The surface this binder covered was mostly helical: a patch of nonpolar side chains, edged by lysines and arginines, with a further hydrophobic stretch beyond them. It belonged to an archaeal nucleic acid-binding protein, or possibly one domain of it. Every structure and binding effect described here was computed, and none was measured.

The target's sequence was: MSNSGPLIHLAKVGLLHLLKNYNVVIPHEVKYEVVDVGKERGYADAFLVERAIEDGWIRVINVSVDKKFADIAKLAGLHEAETTVVYYAYQNKVTALLDDDPARVFARALGVKVRGSLGLLIEGLKNGLITYSEALKGLDNFADIMYLSSTIYKLVLKEIEKWKH

The starting design, a 90-residue minibinder, was: QDDDDDDDELDDIIDDEDEEAEFEYLAQMFYILKKKMRQVEKKLEKAEKDDDGNDEEEEELIEELEFFEIILDQFKKAMKKFKKQRAERQ

In silico complex, binder last:
Amino acid sequence: MSNSGPLIHLAKVGLLHLLKNYNVVIPHEVKYEVVDVGKERGYADAFLVERAIEDGWIRVINVSVDKKFADIAKLAGLHEAETTVVYYAYQNKVTALLDDDPARVFARALGVKVRGSLGLLIEGLKNGLITYSEALKGLDNFADIMYLSSTIYKLVLKEIEKWKH
Amino acid sequence: QDDDDDDDELDDIIDDEDEEAEFEYLAQMFYILKKKMRQVEKKLEKAEKDDDGNDEEEEELIEELEFFEIILDQFKKAMKKFKKQRAERQ
Repeated sequence: MSNSGPLIHLAKVGLLHLLKNYNVVIPHEVKYEVVDVGKERGYADAFLVERAIEDGWIRVINVSVDKKFADIAKLAGLHEAETTVVYYAYQNKVTALLDDDPARVFARALGVKVRGSLGLLIEGLKNGLITYSEALKGLDNFADIMYLSSTIYKLVLKEIEKWKH
Repeated sequence: QDDDDDDDELDDIIDDEDEEAEFEYLAQMFYILKKKMRQVEKKLEKAEKDDDGNDEEEEELIEELEFFEIILDQFKKAMKKFKKQRAERQ
């Protein structure tokens, strides 16, 4: 299940199509934030995500979060949408798509598999969905729109360089 | 090997670069959850001593305690994993 961060980041760098091979689901809270609010604000990435939903490769679902879980997630510093994403992934034993550090740490502590935008970039490269050149451009575009420490940038670059042609 | 564990390891490697902050977060969360579980235990003890016979309240508190135990066990395992990884680097 994906949170807003990976959808927005992938759409902004032109890599939203990396999600086509992963039956991606999002809760209504995430759809509202990315599509409805984003369209109202004129964000181009909102229209890309809306198209993906219309085409059927991103699905919007309803999730009822257990109150006891929601209370714990709130103590952990998770927002409502993050709580829903982690709860669904925990209950269904599926991957959570998360870019935000508190949500990633909380999910991993529960044994939930986590993927971020950078991990999806590398996975797309390894699976032949994007080229070495597209992965380099994707990394540089991510650096323009999100905070990347020099350490993380170098680690991801080192992974991309394994596929140099 | 056809196992794709290496792909999962990139996100883990990225997260592990801030290992001390992650461990401190887990330790704080474990403490907070344990404190909250103690509060629920006290509520259950009070409800059991109250002779009004509210078995539904007691059952809800028992279920809440069981849920806290599951979550705390997961955090304890995660903290042990970090300690093991740290020892192996030295």

The binder's acidic first helix lay near the target's R104, R108 and R115, while its second and third helices covered the target's I72, L75, V105 and L110. Each mutant was built on the best design so far, called the reference, and compared with it. Throughout, the mutated residues are the binder's, and the partners they touch are the target's.

The first mutant carried L65V, at a third-helix position with no lasting contact with the target. Predicted binding was unchanged, and the reference stayed. Valine found no partner either, so shortening this side chain probably mattered little to the interface.

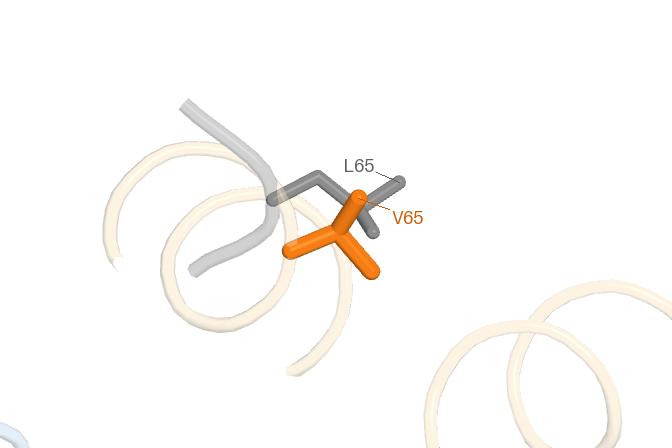
The L65V site, with the old side chain gray and the new one orange; target residues, blue in other close-ups, were too distant to draw. Dashes in these pictures mark polar contacts in a single prediction; the text counts only contacts that most of the models share.

Next came D15V, D16G, Y25M and I70E together. At the end of the first helix, D15 and D16 formed salt bridges with R108; D15 also paired with R104 but sat near the like-charged D101. Y25, in the second helix, touched V105 and hydrogen-bonded to the backbone of A76, and I70, in the third, grazed Y90.

This mutant was a better predicted binder and became the reference. M25 lay against D101, P102 and V105, and E70 hydrogen-bonded to Y90, while V15 only brushed R108 and G16 had no stable partner. The new contacts and reduced repulsion may have outweighed the lost salt bridges, though no mutation could be credited alone.

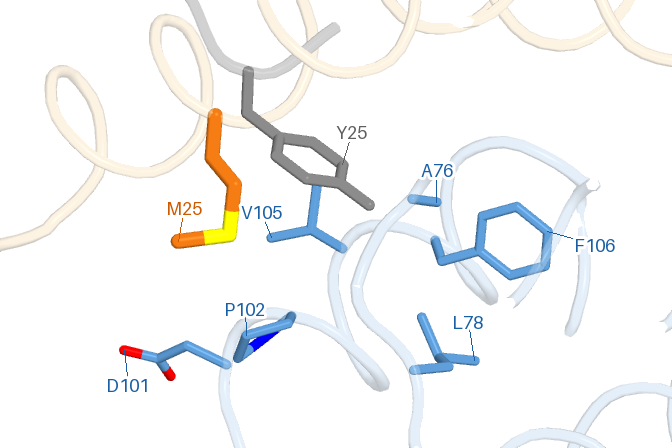
Y25M among the target's A76, D101, P102 and V105.

M29Y, F67H and I71E altered the residues over the nonpolar patch. M29 had rested on A76, P102, V105 and F106, F67 on K68, F69 and I72, and I71 on I72 and L110. Computed binding went down sharply, and the mutations were dropped. The binder could no longer be placed reliably, leaving no contacts to read. Burying a charge at 71 was one plausible cause, crowding by the ring at 29 another.

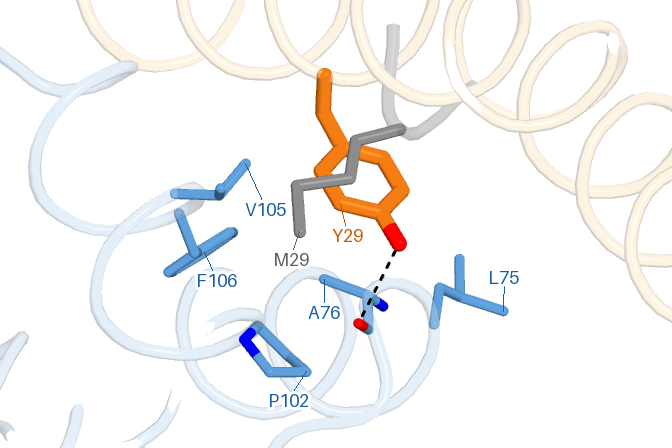
M29Y with the target's L75, A76, P102, V105 and F106.

Another mutant combined L10Q, E17M and F75Y. L10 had touched I122, the loop residue E17 had touched T151, and F75 had covered F106, A109 and L110. Predicted binding was about the same, so the reference stood. M17 reached D101 and V105, but Q10 made only glancing contacts, Y75 kept just A109, and the binder's M29 left P102 and V105. Gains and losses may have cancelled.

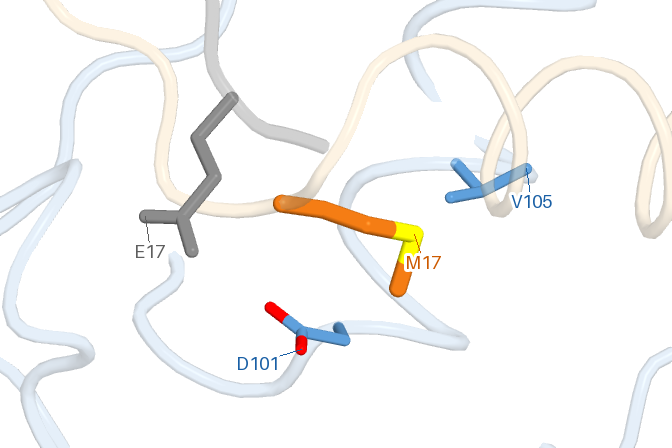
E17M near the target's D101 and V105, with the old binder laid onto the new pose.

D11R reversed the charge of a first-helix residue that touched V114 and paired with R115. Computed binding held level, and the mutation was not kept. The arginine settled against R108 despite their like charges, suggesting that the original salt bridge was dispensable.

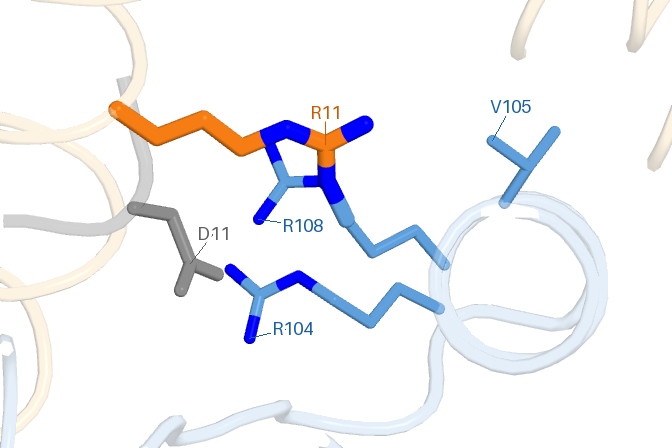
D11R beside the target's R104, V105 and R108, with the old binder overlaid on the new pose.

Then came D7Q, E64Q and F68R. D7 had a backbone hydrogen bond with R115 and lay near the acidic E123; E64 skimmed K68, and F68 leaned on I72. The mutant was expected to be a weaker binder and was set aside. Q7 scarcely reached R115, Q64 lay on K68, and the binder's Q74 replaced E70 in bonding to the target's Y90. R68 still met I72, and its charge may have suited that nonpolar partner poorly.

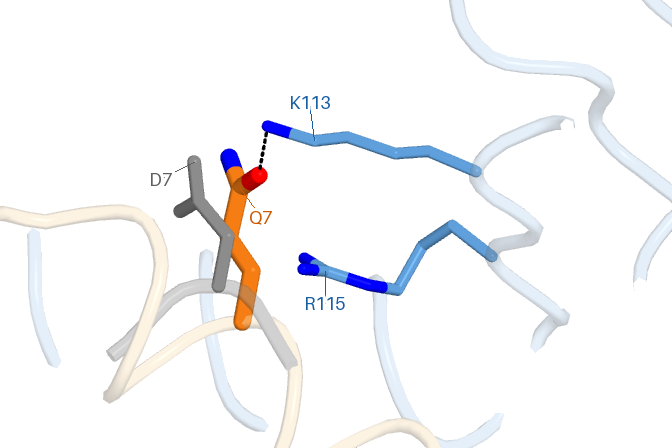
D7Q with the target's K113 and R115.

D11Y, E22Q, M25W and I71V spanned all three helices. D11 had paired with R115 and E22 with R108, M25 had covered D101, P102 and V105, and I71 had touched I72 and L110. Predicted binding was reduced, and the reference remained. Y11 and Q22 still touched the target but without salt bridges, and V71 lost I72. W25 occupied A76, V105 and F106, while the binder's M29 lost P102, V105 and F106, so the bulky ring may have displaced its neighbor.

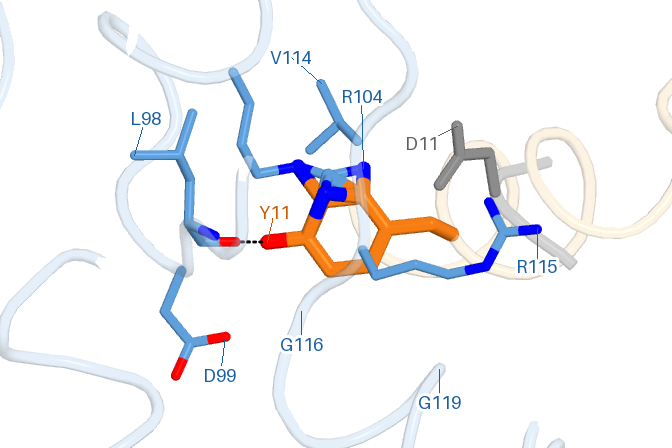
D11Y among the target's R104, V114, R115 and G116.

The next set was D12Q, M29Q and F67L. D12 had formed a salt bridge with R108, M29 had sat among A76, P102, V105 and F106, and F67 had lain across K68, F69 and I72. This mutant was predicted to bind more tightly and became the reference. Q12 only grazed R108, and L67 kept the same partners. Q29 hydrogen-bonded to the backbone of A76 and P102, and the binder's E63 gained a salt bridge with the target's K68. A slender amide could satisfy backbone groups that methionine merely covered, a plausible explanation that was never tested alone.

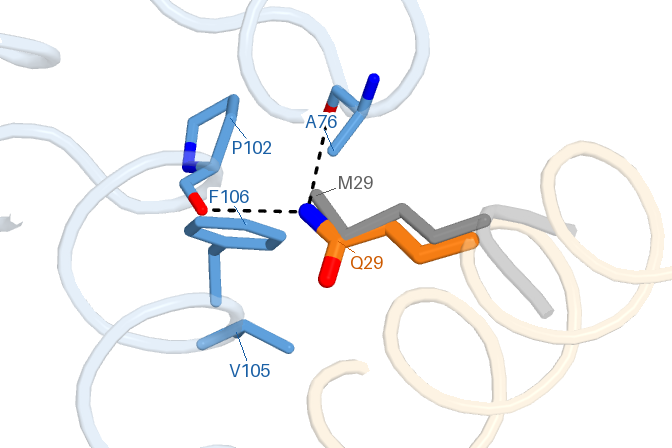
M29Q among the target's A76, P102, V105 and F106.

E17M was then made by itself, replacing a glutamate that hydrogen-bonded to T151. Computed binding went up, and the mutation was carried forward. Methionine again lay on D101 and V105, while the binder's E9 gained the target's L155 and K158. An uncharged, flexible chain probably suited a spot between an acid and a valine. Its earlier companions, or the different reference, may have hidden that benefit.

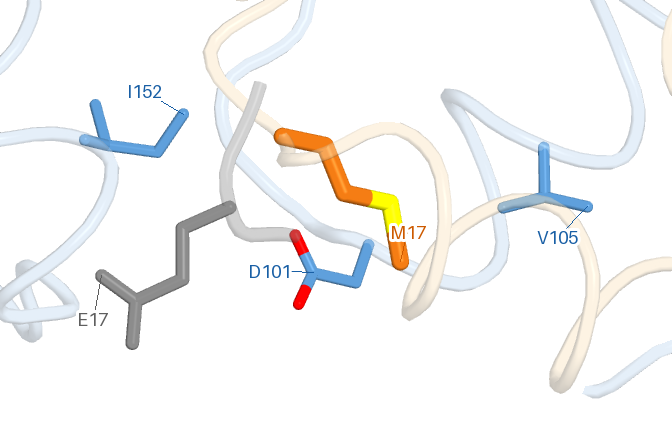
E17M with the target's D101, V105 and I152, the old binder superimposed on the new pose.

L10N, Q12Y, E60W and E64W followed. L10 had lightly touched I122, K126 and E159, and Q12 had rested on L155. E60 and E64 both met K68, E60 through a salt bridge. This was a poorer predicted binder and was discarded. Both tryptophans lay on K68, with W64 also reaching D71 and I72, but N10 had no lasting partner, Y12 made only faint contacts, and the binder's E9 lost its hold. The added aromatic surface apparently did not repay the lost salt bridges and first-helix contacts.

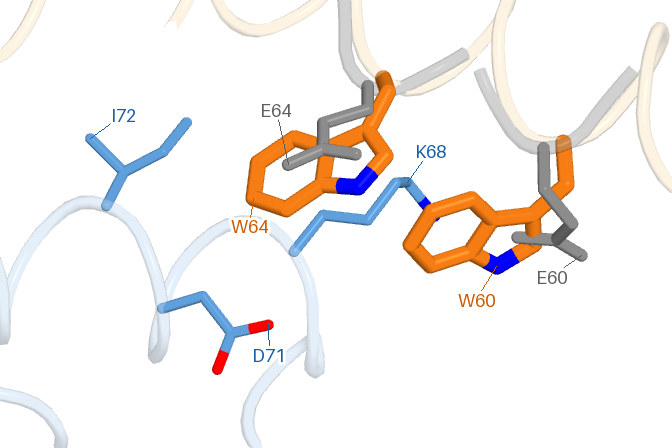
E64W and E60W beside the target's K68, D71 and I72.

I71L reshaped a side chain that touched F69, I72 and L110. Predicted binding was unchanged, and isoleucine stayed. Leucine kept those partners and added Y90, so a nonpolar residue of the same size seemed to serve equally well.

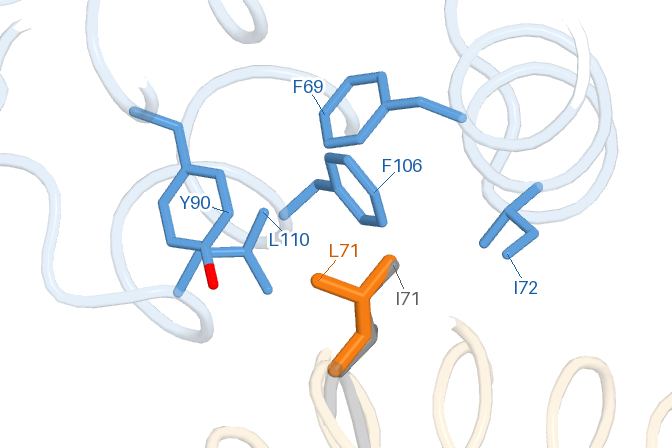
I71L among the target's F69, I72, Y90 and L110.

E9R, D11E, E41K and Q74A came as a group. E9 had touched L155 and paired with K158, D11 by now paired with R108, E41 had no regular partner, and Q74 lay on L110. Computed binding stayed about level, and none was kept. E11 retained its salt bridge, A74 still touched L110, and K41 remained free. R9 kept L155 but faced the positive K158 and K162; the contacts did not explain why that cost so little.

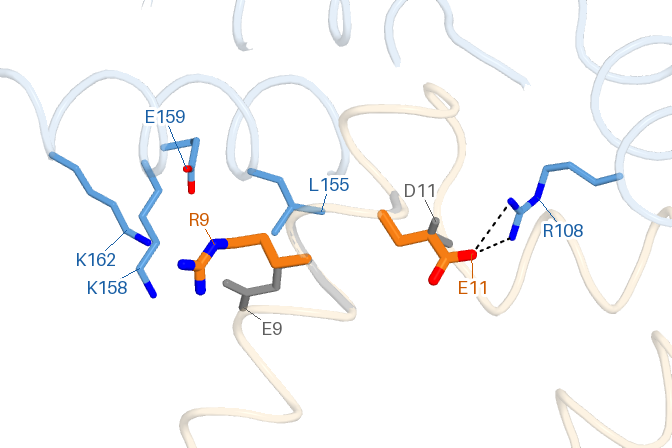
E9R and D11E with the target's R108, L155, K158 and K162.

A78Q lengthened a third-helix residue that rested on A109. The mutant was an equivalent predicted binder and was not adopted. Glutamine touched the same residue, probably because this edge of the interface had room to spare.

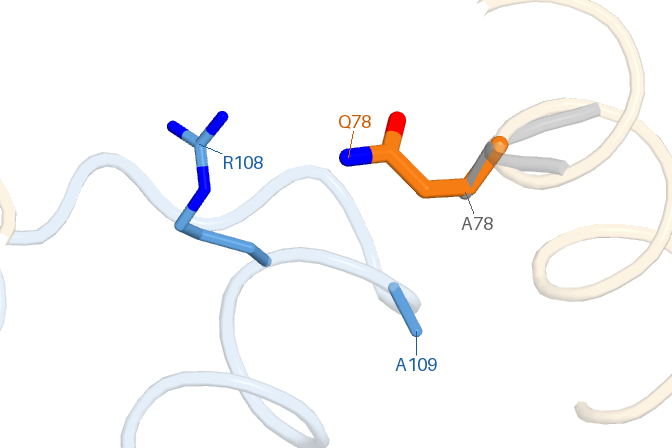
A78Q next to the target's R108 and A109.

E64K reversed a charge lying against K68. Predicted binding was essentially unchanged, leaving the reference in place. The lysine still touched K68 and formed a salt bridge with D71, while the binder's E60 lost its bridge to K68, possibly an even trade.

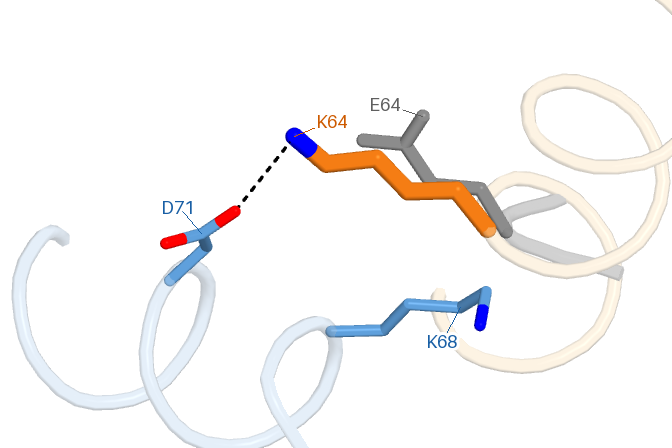
E64K with the target's K68 and D71.

F75Y, now alone, added a hydroxyl to a ring that contacted F106 and A109. The mutant was expected to bind about as well, and phenylalanine stayed. Tyrosine kept both contacts, and its hydroxyl appeared to gain nothing.

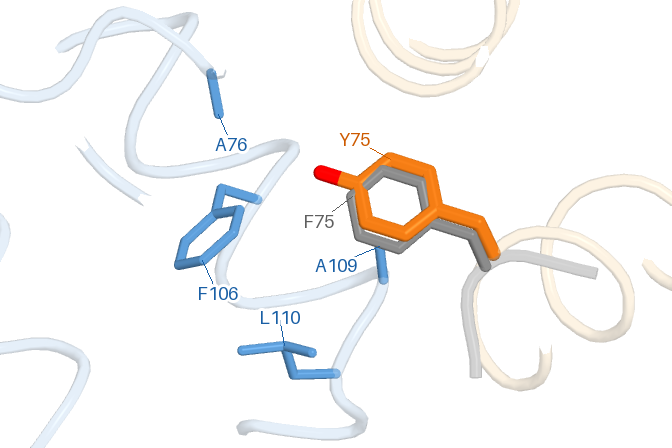
F75Y near the target's A76, F106, A109 and L110.

The best design overall therefore carried D12Q, D15V, D16G, E17M, Y25M, M29Q, F67L and I70E, and it was a far better predicted binder than the start.

Its sequence was: QDDDDDDDELDQIIVGMDEEAEFEMLAQQFYILKKKMRQVEKKLEKAEKDDDGNDEEEEELIEELELFEEILDQFKKAMKKFKKQRAERQ

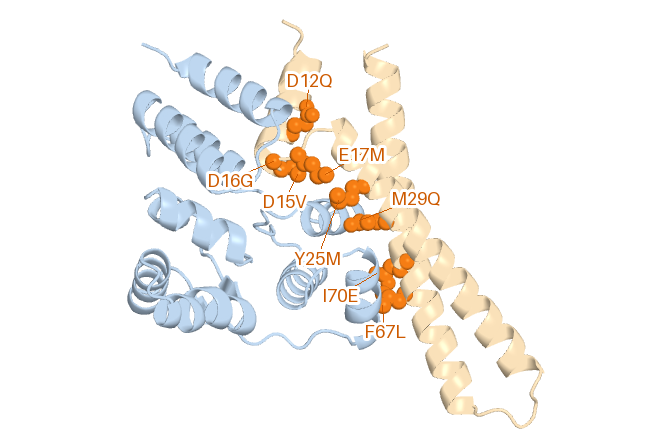
The final complex, with the target pale blue, the binder pale orange, and side chains that differ from the start as orange spheres.

What, then, did this target want? The predictions favored a nonpolar third-helix face, with binder positions 67, 68, 71 and 75 covering the target's F69, I72, F106 and L110. Isoleucine or leucine served at 71, and phenylalanine or tyrosine at 75. Around the target's D101, P102 and V105, they favored slender, uncharged side chains: methionine at 17, the only gain shown alone, and, within successful groups, methionine at 25 and a backbone-bonding glutamine at 29. At the rim, the best design placed glutamates by the target's K68, Y90 and R108, although charge reversals at binder positions 9, 11 and 64 were tolerated.

The features to avoid were less certain, since each came with other mutations. The predictions leaned against charges at 68 and 71, large rings at 25 and 29, and tryptophans in place of the acids at 60 and 64.